Scientist: The target is biotin biosynthesis protein BioC: MQWCGNLSTALRELYRVVRPKGVVAFTTLVQGSLPELHQAWQAVDERPHANRFLPPDEIEQSLNGVHYQHHIQPITLWFDDALSAMRSLKGIGATHLHEGRDPRILTRSQLQRLQLAWPQQQGRYPLTYHLFLGVIARE

The starting minibinder is: SRRRVVLVFEFPNPGPPALEADPDRDSPDEILRRLLEIPPAISRRFLQQGTDFAAARRLLEARLRQ

In silico complex, binder last:
Amino acid sequence: MQWCGNLSTALRELYRVVRPKGVVAFTTLVQGSLPELHQAWQAVDERPHANRFLPPDEIEQSLNGVHYQHHIQPITLWFDDALSAMRSLKGIGATHLHEGRDPRILTRSQLQRLQLAWPQQQGRYPLTYHLFLGVIARE
Amino acid sequence: SRRRVVLVFEFPNPGPPALEADPDRDSPDEILRRLLEIPPAISRRFLQQGTDFAAARRLLEARLRQ
Repeated sequence: MQWCGNLSTALRELYRVVRPKGVVAFTTLVQGSLPELHQAWQAVDERPHANRFLPPDEIEQSLNGVHYQHHIQPITLWFDDALSAMRSLKGIGATHLHEGRDPRILTRSQLQRLQLAWPQQQGRYPLTYHLFLGVIARE
Repeated sequence: SRRRVVLVFEFPNPGPPALEADPDRDSPDEILRRLLEIPPAISRRFLQQGTDFAAARRLLEARLRQ
């Protein structure tokens, strides 16, 4: 898997070079992120959508044999409409989104359908992230 | 002397930068802030929205005091 391989390789290399008693700390987004987007897109594209976030278990498997701790932090961002929520995803890129869809390329009809299908609370449009914070100790 | 290394990985950004931190100079809050800033389109929003990172900070504190 691309993500697991790239992360695992980088963490292994940094573990090798950090001094004894040193720490490698990292963050990444994991499975559980963007459920609101997944739900909203079902109203736009009826084909199944793949989740592009790593499961936490795959990260933990890449750390087998090293001393580490982790915390998964849920974070919800709130937007005034679906368009502003979609624009915020520009920095995530295609590897985290279904089928490589670019959120910057939406028709008016798609945006209207996203807006109607988005799980809303009190007129606000949430995007939820699960941030994996890992801390690896070099003994 | 070798440095302690703090690394931030934000996928989908292949080849994320490695950040160096000095636990003797940088507080856990500062290290956490740096870990959250490398994917700037998302990370600035995390910090600006007042997300409670107390548990994440405590994890860093526990490991950095060793």

All structures and outcomes here are computed rather than measured, with each change judged from a model's prediction of the interface.

What does Q49V, in the binder's second helix, do?

Colleague: It is predicted to be very harmful. Q49 rests against target L77, and with valine the model cannot place the binder reliably. A short, branched side chain may reach less well and suit the helix poorly.

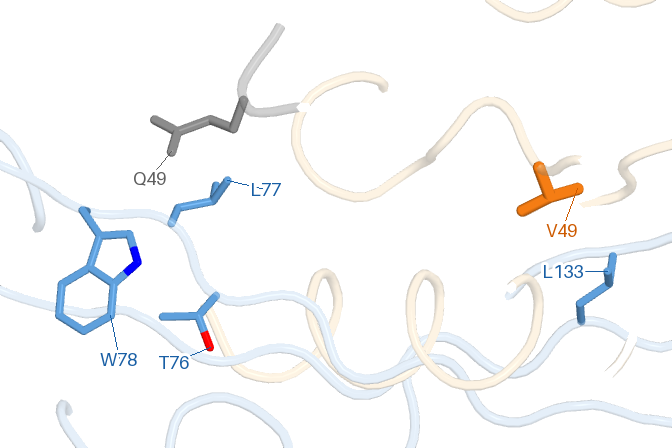
Q49V overlaid on the parent's pose near target T76, L77 and W78, with the old side chain gray, the new orange and target residues blue. Only one of the repeated predictions is pictured each time, with dashes for its possible hydrogen bonds; a bond that most other predictions lack is treated as absent in the text.

Scientist: What about L35A in the first helix with F46V in the second?

Colleague: Predicted affinity falls steeply. In the parent, L35 covers target A25, F26 and T27, while F46 meets target I75, L77 and Y129. No dependable pose remains, plausibly because both patches lose hydrophobic bulk.

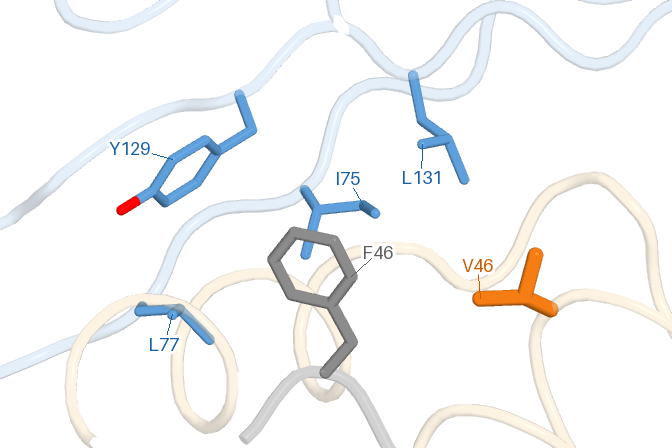
F46V overlaid on the parent's pose beside target I75, L77 and Y129.

Scientist: And E10L, just after the first strand?

Colleague: It outperforms in silico and becomes the parent. Glutamate only grazes target T27 to L29. Leucine nestles against target L7, L11 and F26, and its backbone hydrogen-bonds to that of T27. This greasy patch probably welcomes a side chain with no charge to bury.

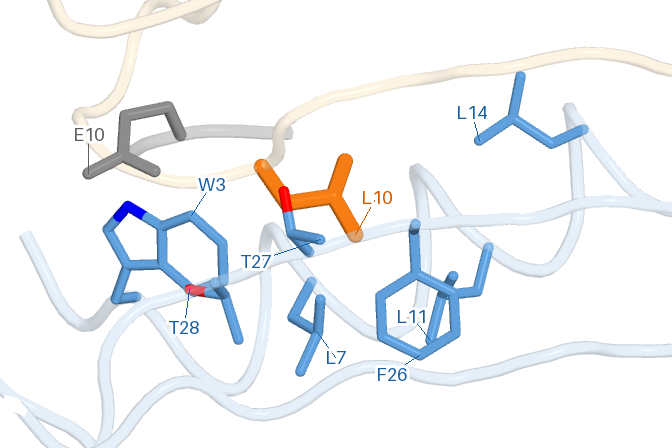
E10L among target L7, L11, F26 and T27.

Scientist: How do I42M and Q49A fare, both in the second helix?

Colleague: That variant is far less likely to bind, by the model, and its placement is uncertain. The parent's I42 fits among target L77, S88, I92 and Y129, and its Q49 hydrogen-bonds to the target's T76 backbone. Alanine cannot supply that bond, but either change could be responsible.

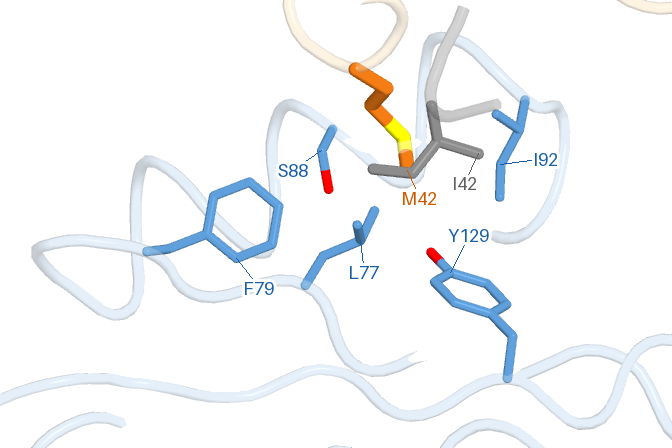
I42M with target L77, S88, I92 and Y129.

Scientist: What happens with L60M in the third helix?

Colleague: Predicted affinity falls. Both side chains merely brush target A25 and V135, so local contacts explain little. Elsewhere, binder R4 and Q49 lose hydrogen bonds to the target backbone.

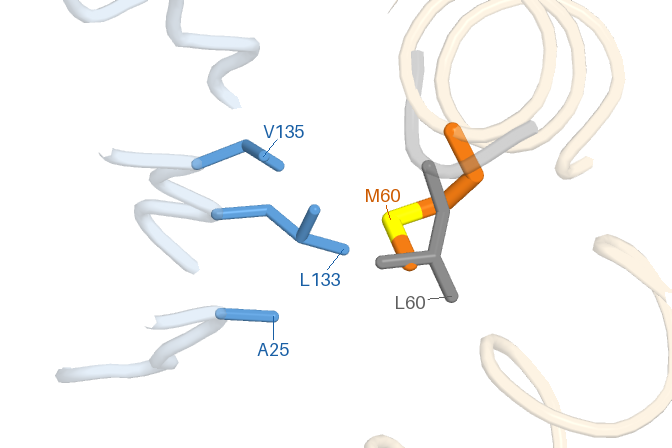
L60M near target A25, L133 and V135.

Scientist: And I42Y with the third-helix change A55Y?

Colleague: The pair underperforms badly in silico, leaving no trustworthy pose. Tyrosine may be too large for I42's niche by target I92 and Y129, or for A55's place against target H71.

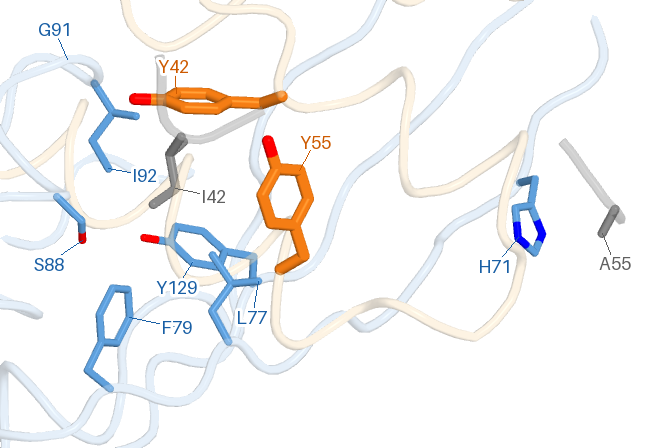
I42Y and A55Y overlaid on the parent's pose near target H71, I92 and Y129.

Scientist: What about V8Y, in the first strand, with F46I?

Colleague: Together they are predicted to be harmless but no improvement, so the parent stays. Y8 keeps the backbone pairing with target A25 and T27 and the contact with L14, while trading F26 for A10. Binder I46 retains target I75 but loses L77 and Y129. A gain could be masking a loss.

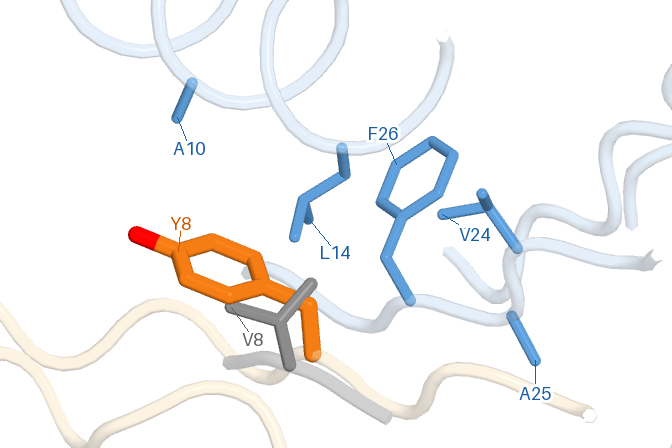
V8Y beside target A10, L14 and F26.

Scientist: How about L59V and R63A in the third helix?

Colleague: Predicted affinity rises, and both are carried forward. V59 gives up target H71 but keeps Q69, H70, L133 and V135. A63 leaves target Q69 and keeps V135. Smaller side chains may let the binder seat better, since its L60 now reaches target V135 and its L10 gains a backbone hydrogen bond to target T28.

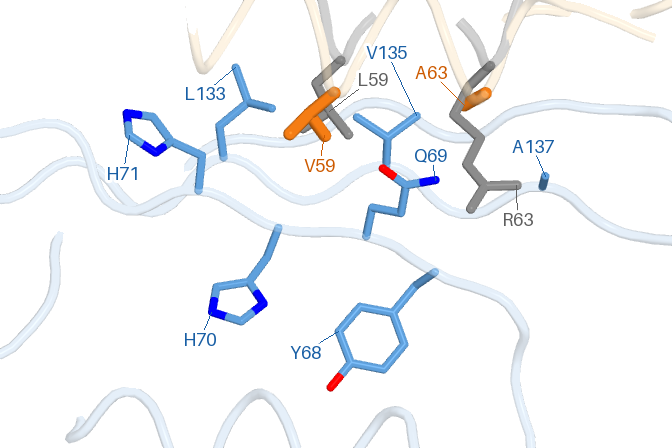
L59V and R63A facing target Q69, H71, L133 and V135.

Scientist: What comes of L10I with L36K in the first helix?

Colleague: They are predicted to be very harmful, and no reliable complex emerges. Isoleucine's branching may fit poorly against target L7, L11 and F26. Alternatively, lysine may unsettle the binder's fold, as L36 hardly reaches target L131.

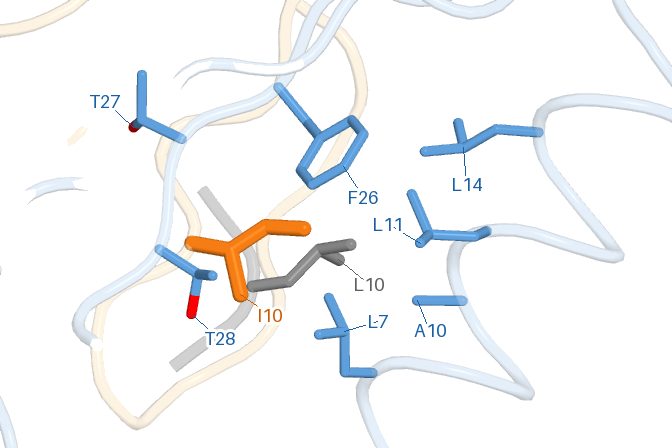
L10I among target L7, L11 and F26.

Scientist: And the loop change P14E with L64M in the third helix?

Colleague: This variant underperforms in silico. P14 has no lasting target contact, and glutamate only skims target W3. Methionine loses L64's faint touch on target V23. The effect may be indirect, as binder R4, V8 and F9 all lose contacts.

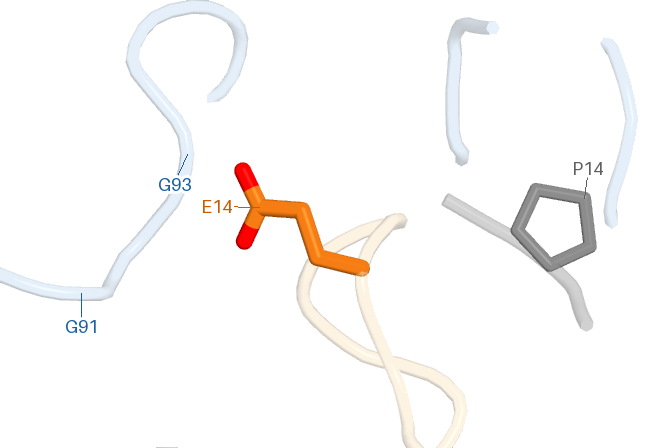
P14E near target G91 and G93, with the parent overlaid on the new pose.

Scientist: What if L10E and V59L restore two starting residues?

Colleague: Binding becomes far less likely, by the model. L59 regains target H71, but E10 loses the packing on target L7, L11 and F26 and the backbone bonds to T27 and T28. Given the result of E10L alone, position 10 is the likelier cause.

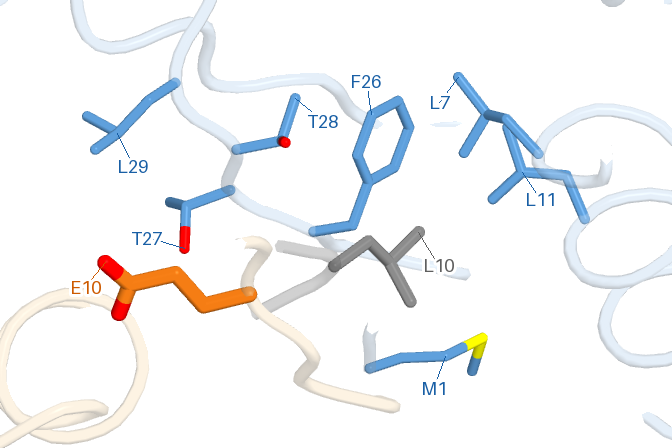
L10E with target L7, L11, F26 and T27.

Scientist: What does R4W do in the first strand?

Colleague: It lowers predicted affinity. Tryptophan removes a like charge beside target R19 and keeps the backbone pairing with V23, but loses arginine's packing on V18 and hydrogen bond to the V17 backbone. Those apparently outweigh any repulsion.

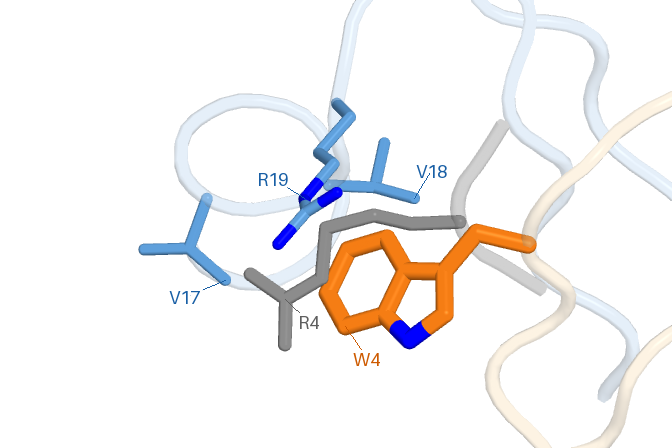
R4W beside target V17, V18 and R19.

Scientist: And L35D with A62R in the third helix?

Colleague: The combination is predicted to be very harmful, with no convincing placement. Aspartate would put a charge where L35 lies against target A25, F26, T27 and L133, which is probably costly. A62 only grazes target Q69, though arginine there may contribute.

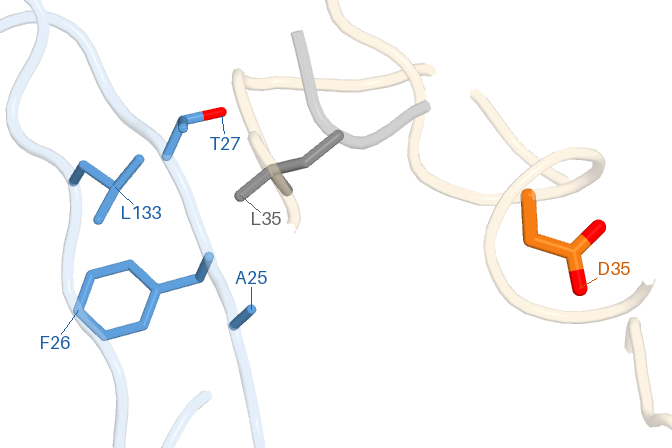
L35D overlaid on the parent's pose at target A25, F26, T27 and L133.

Scientist: How does L35S fare with the loop change F11P?

Colleague: Predicted affinity drops sharply. S35 makes a backbone hydrogen bond to target T27 but lacks leucine's packing, and proline gives up F11's contacts with target L29 and F53. Binder L10 also loses its pairing with T27, perhaps because proline distorts the loop.

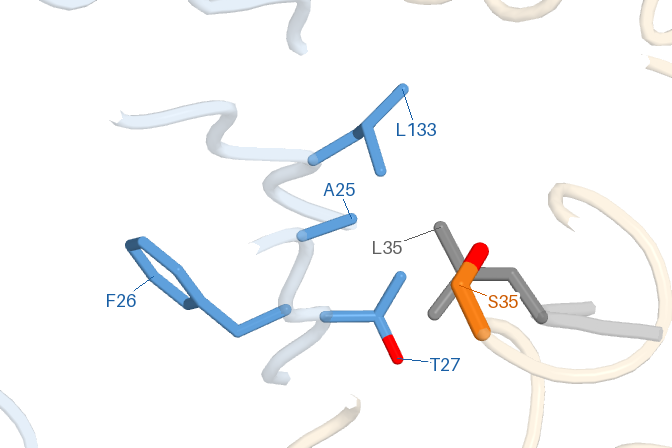
L35S near target A25, F26, T27 and L133.

Scientist: What about L35Y with P12A in that loop?

Colleague: It underperforms by a wide margin in silico. Tyrosine keeps leucine's partners and adds hydrogen bonds to the target backbone at F26 and G134, while alanine loses P12's contact with target G93. Binder R4, V8 and L60 lose contacts too, so the new bonds may come at the expense of overall fit.

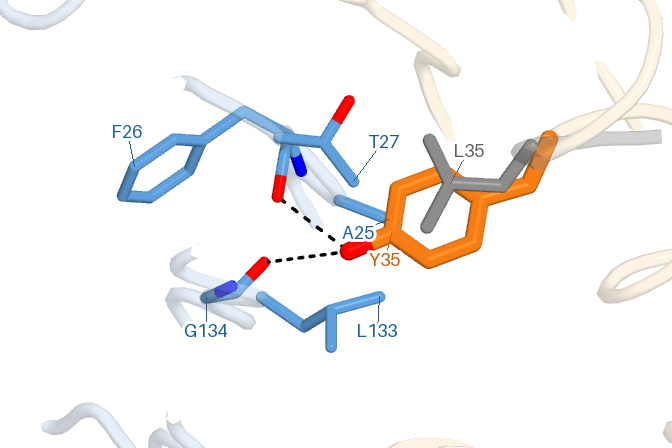
L35Y with target F26, L133 and G134.

Scientist: And A41R with R45L, just before and within the second helix?

Colleague: The model makes this variant less likely to bind. R41 loses alanine's contact with target G91, while L45 still lies on target L77 and F79. That hints at position 41, but the two effects cannot be separated.

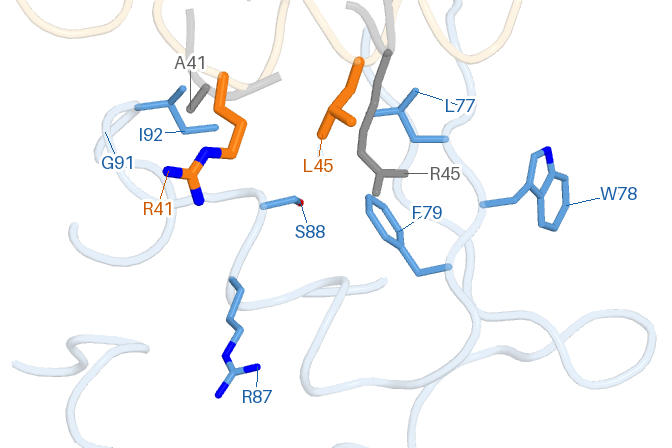
R45L and A41R near target L77, F79 and G91.

Scientist: What follows from S43G, in the second helix, with L60I?

Colleague: The pair is predicted to be helpful and joins the parent. Position 43 has no stable target contact either way, and I60 only brushes target V135, where leucine sits more firmly. These contacts don't explain the gain, though binder F11 and N13 newly reach target A94 and N6, respectively.

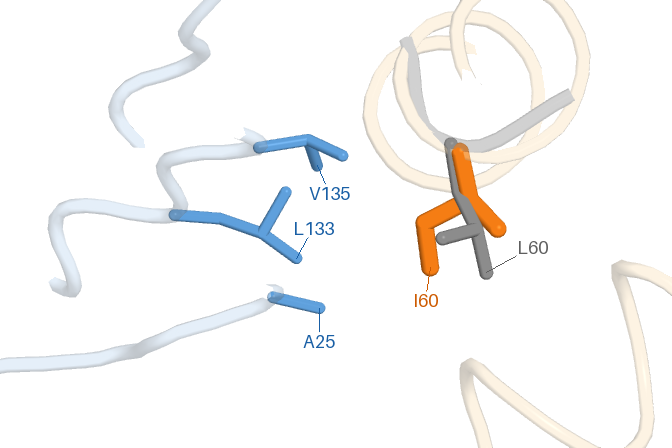
L60I beside target A25, L133 and V135.

Scientist: How about V5R in the first strand with the loop change T51E?

Colleague: Predicted affinity falls a long way. R5 swaps valine's packing on target V23 for a backbone bond, and position 51 moves from target Q73 to I75. The binder shifts, and its L7 now pairs with target V23 and A25, suggesting that the strand slips out of register.

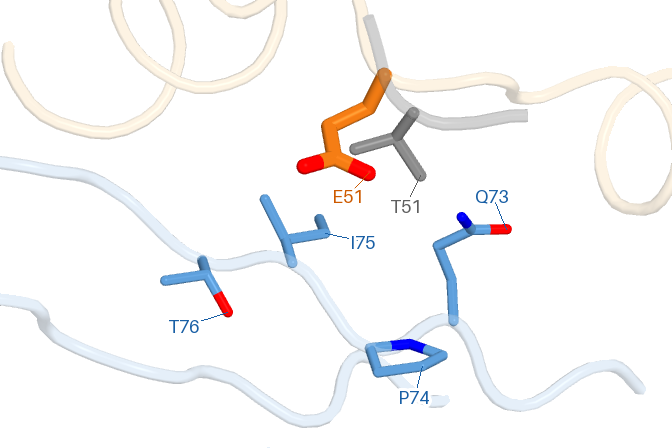
T51E near target Q73 and I75.

Scientist: And L35F with I42L?

Colleague: They are predicted to be strongly harmful. F35 touches the same residues as leucine, while L42 keeps target I92 and Y129 but loses L77 and S88. Binder R4 also lets go of target V17 and V18. Shape seems to matter even among hydrophobic residues.

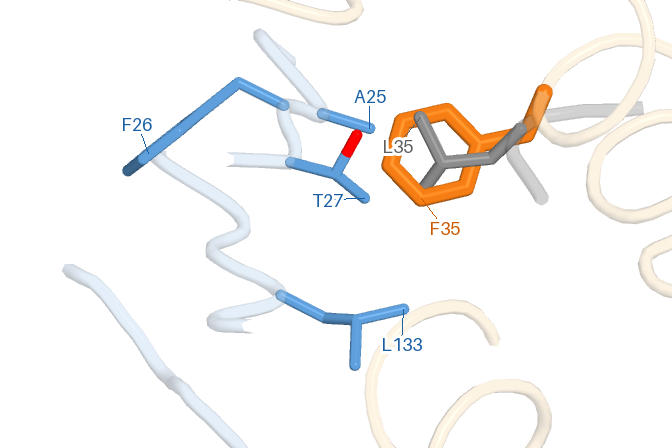
L35F against target A25, F26, T27 and L133.

Scientist: Which design is best overall?

Colleague: The one carrying E10L, S43G, L59V, L60I and R63A, which has a confidently modelled interface and far outperforms the start in silico: SRRRVVLVFLFPNPGPPALEADPDRDSPDEILRRLLEIPPAIGRRFLQQGTDFAAARRVIEAALRQ

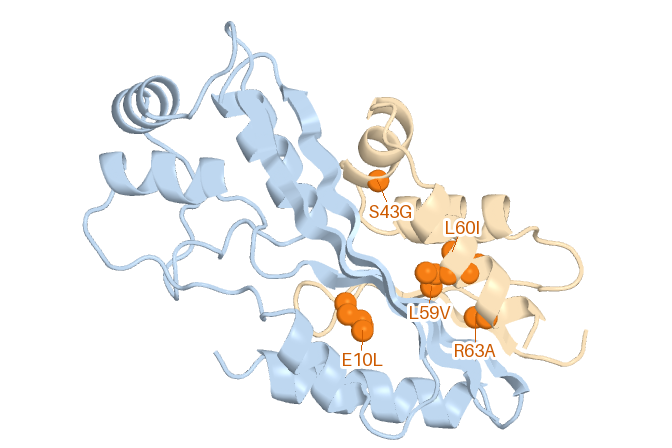
The final complex, with the target pale blue, the binder pale orange and side chains that differ from the start as orange spheres.

Scientist: So what does this target want from a binder?

Colleague: The predictions favor a strand whose backbone pairs with target V23, A25 and T27, with binder R4 bonding to target V17 at one end and binder L10 covering target L7, L11 and F26 at the other. Both residues are supported by single changes.

The remaining preferences come mostly from paired changes and are less certain. They include leucine at binder 35 against the target's sheet, isoleucine at 42 by target I92 and Y129, and compact residues at 59 and 63 over target V135. Binder F46 covers target I75, L77 and Y129, although isoleucine is tolerated alongside V8Y. Glutamine at binder 49, beside target L77, is strongly preferred to valine.

The predictions disfavor acidic residues at binder 10 or 35, variants with small or aromatic residues at 35, and changes that displace the paired strand.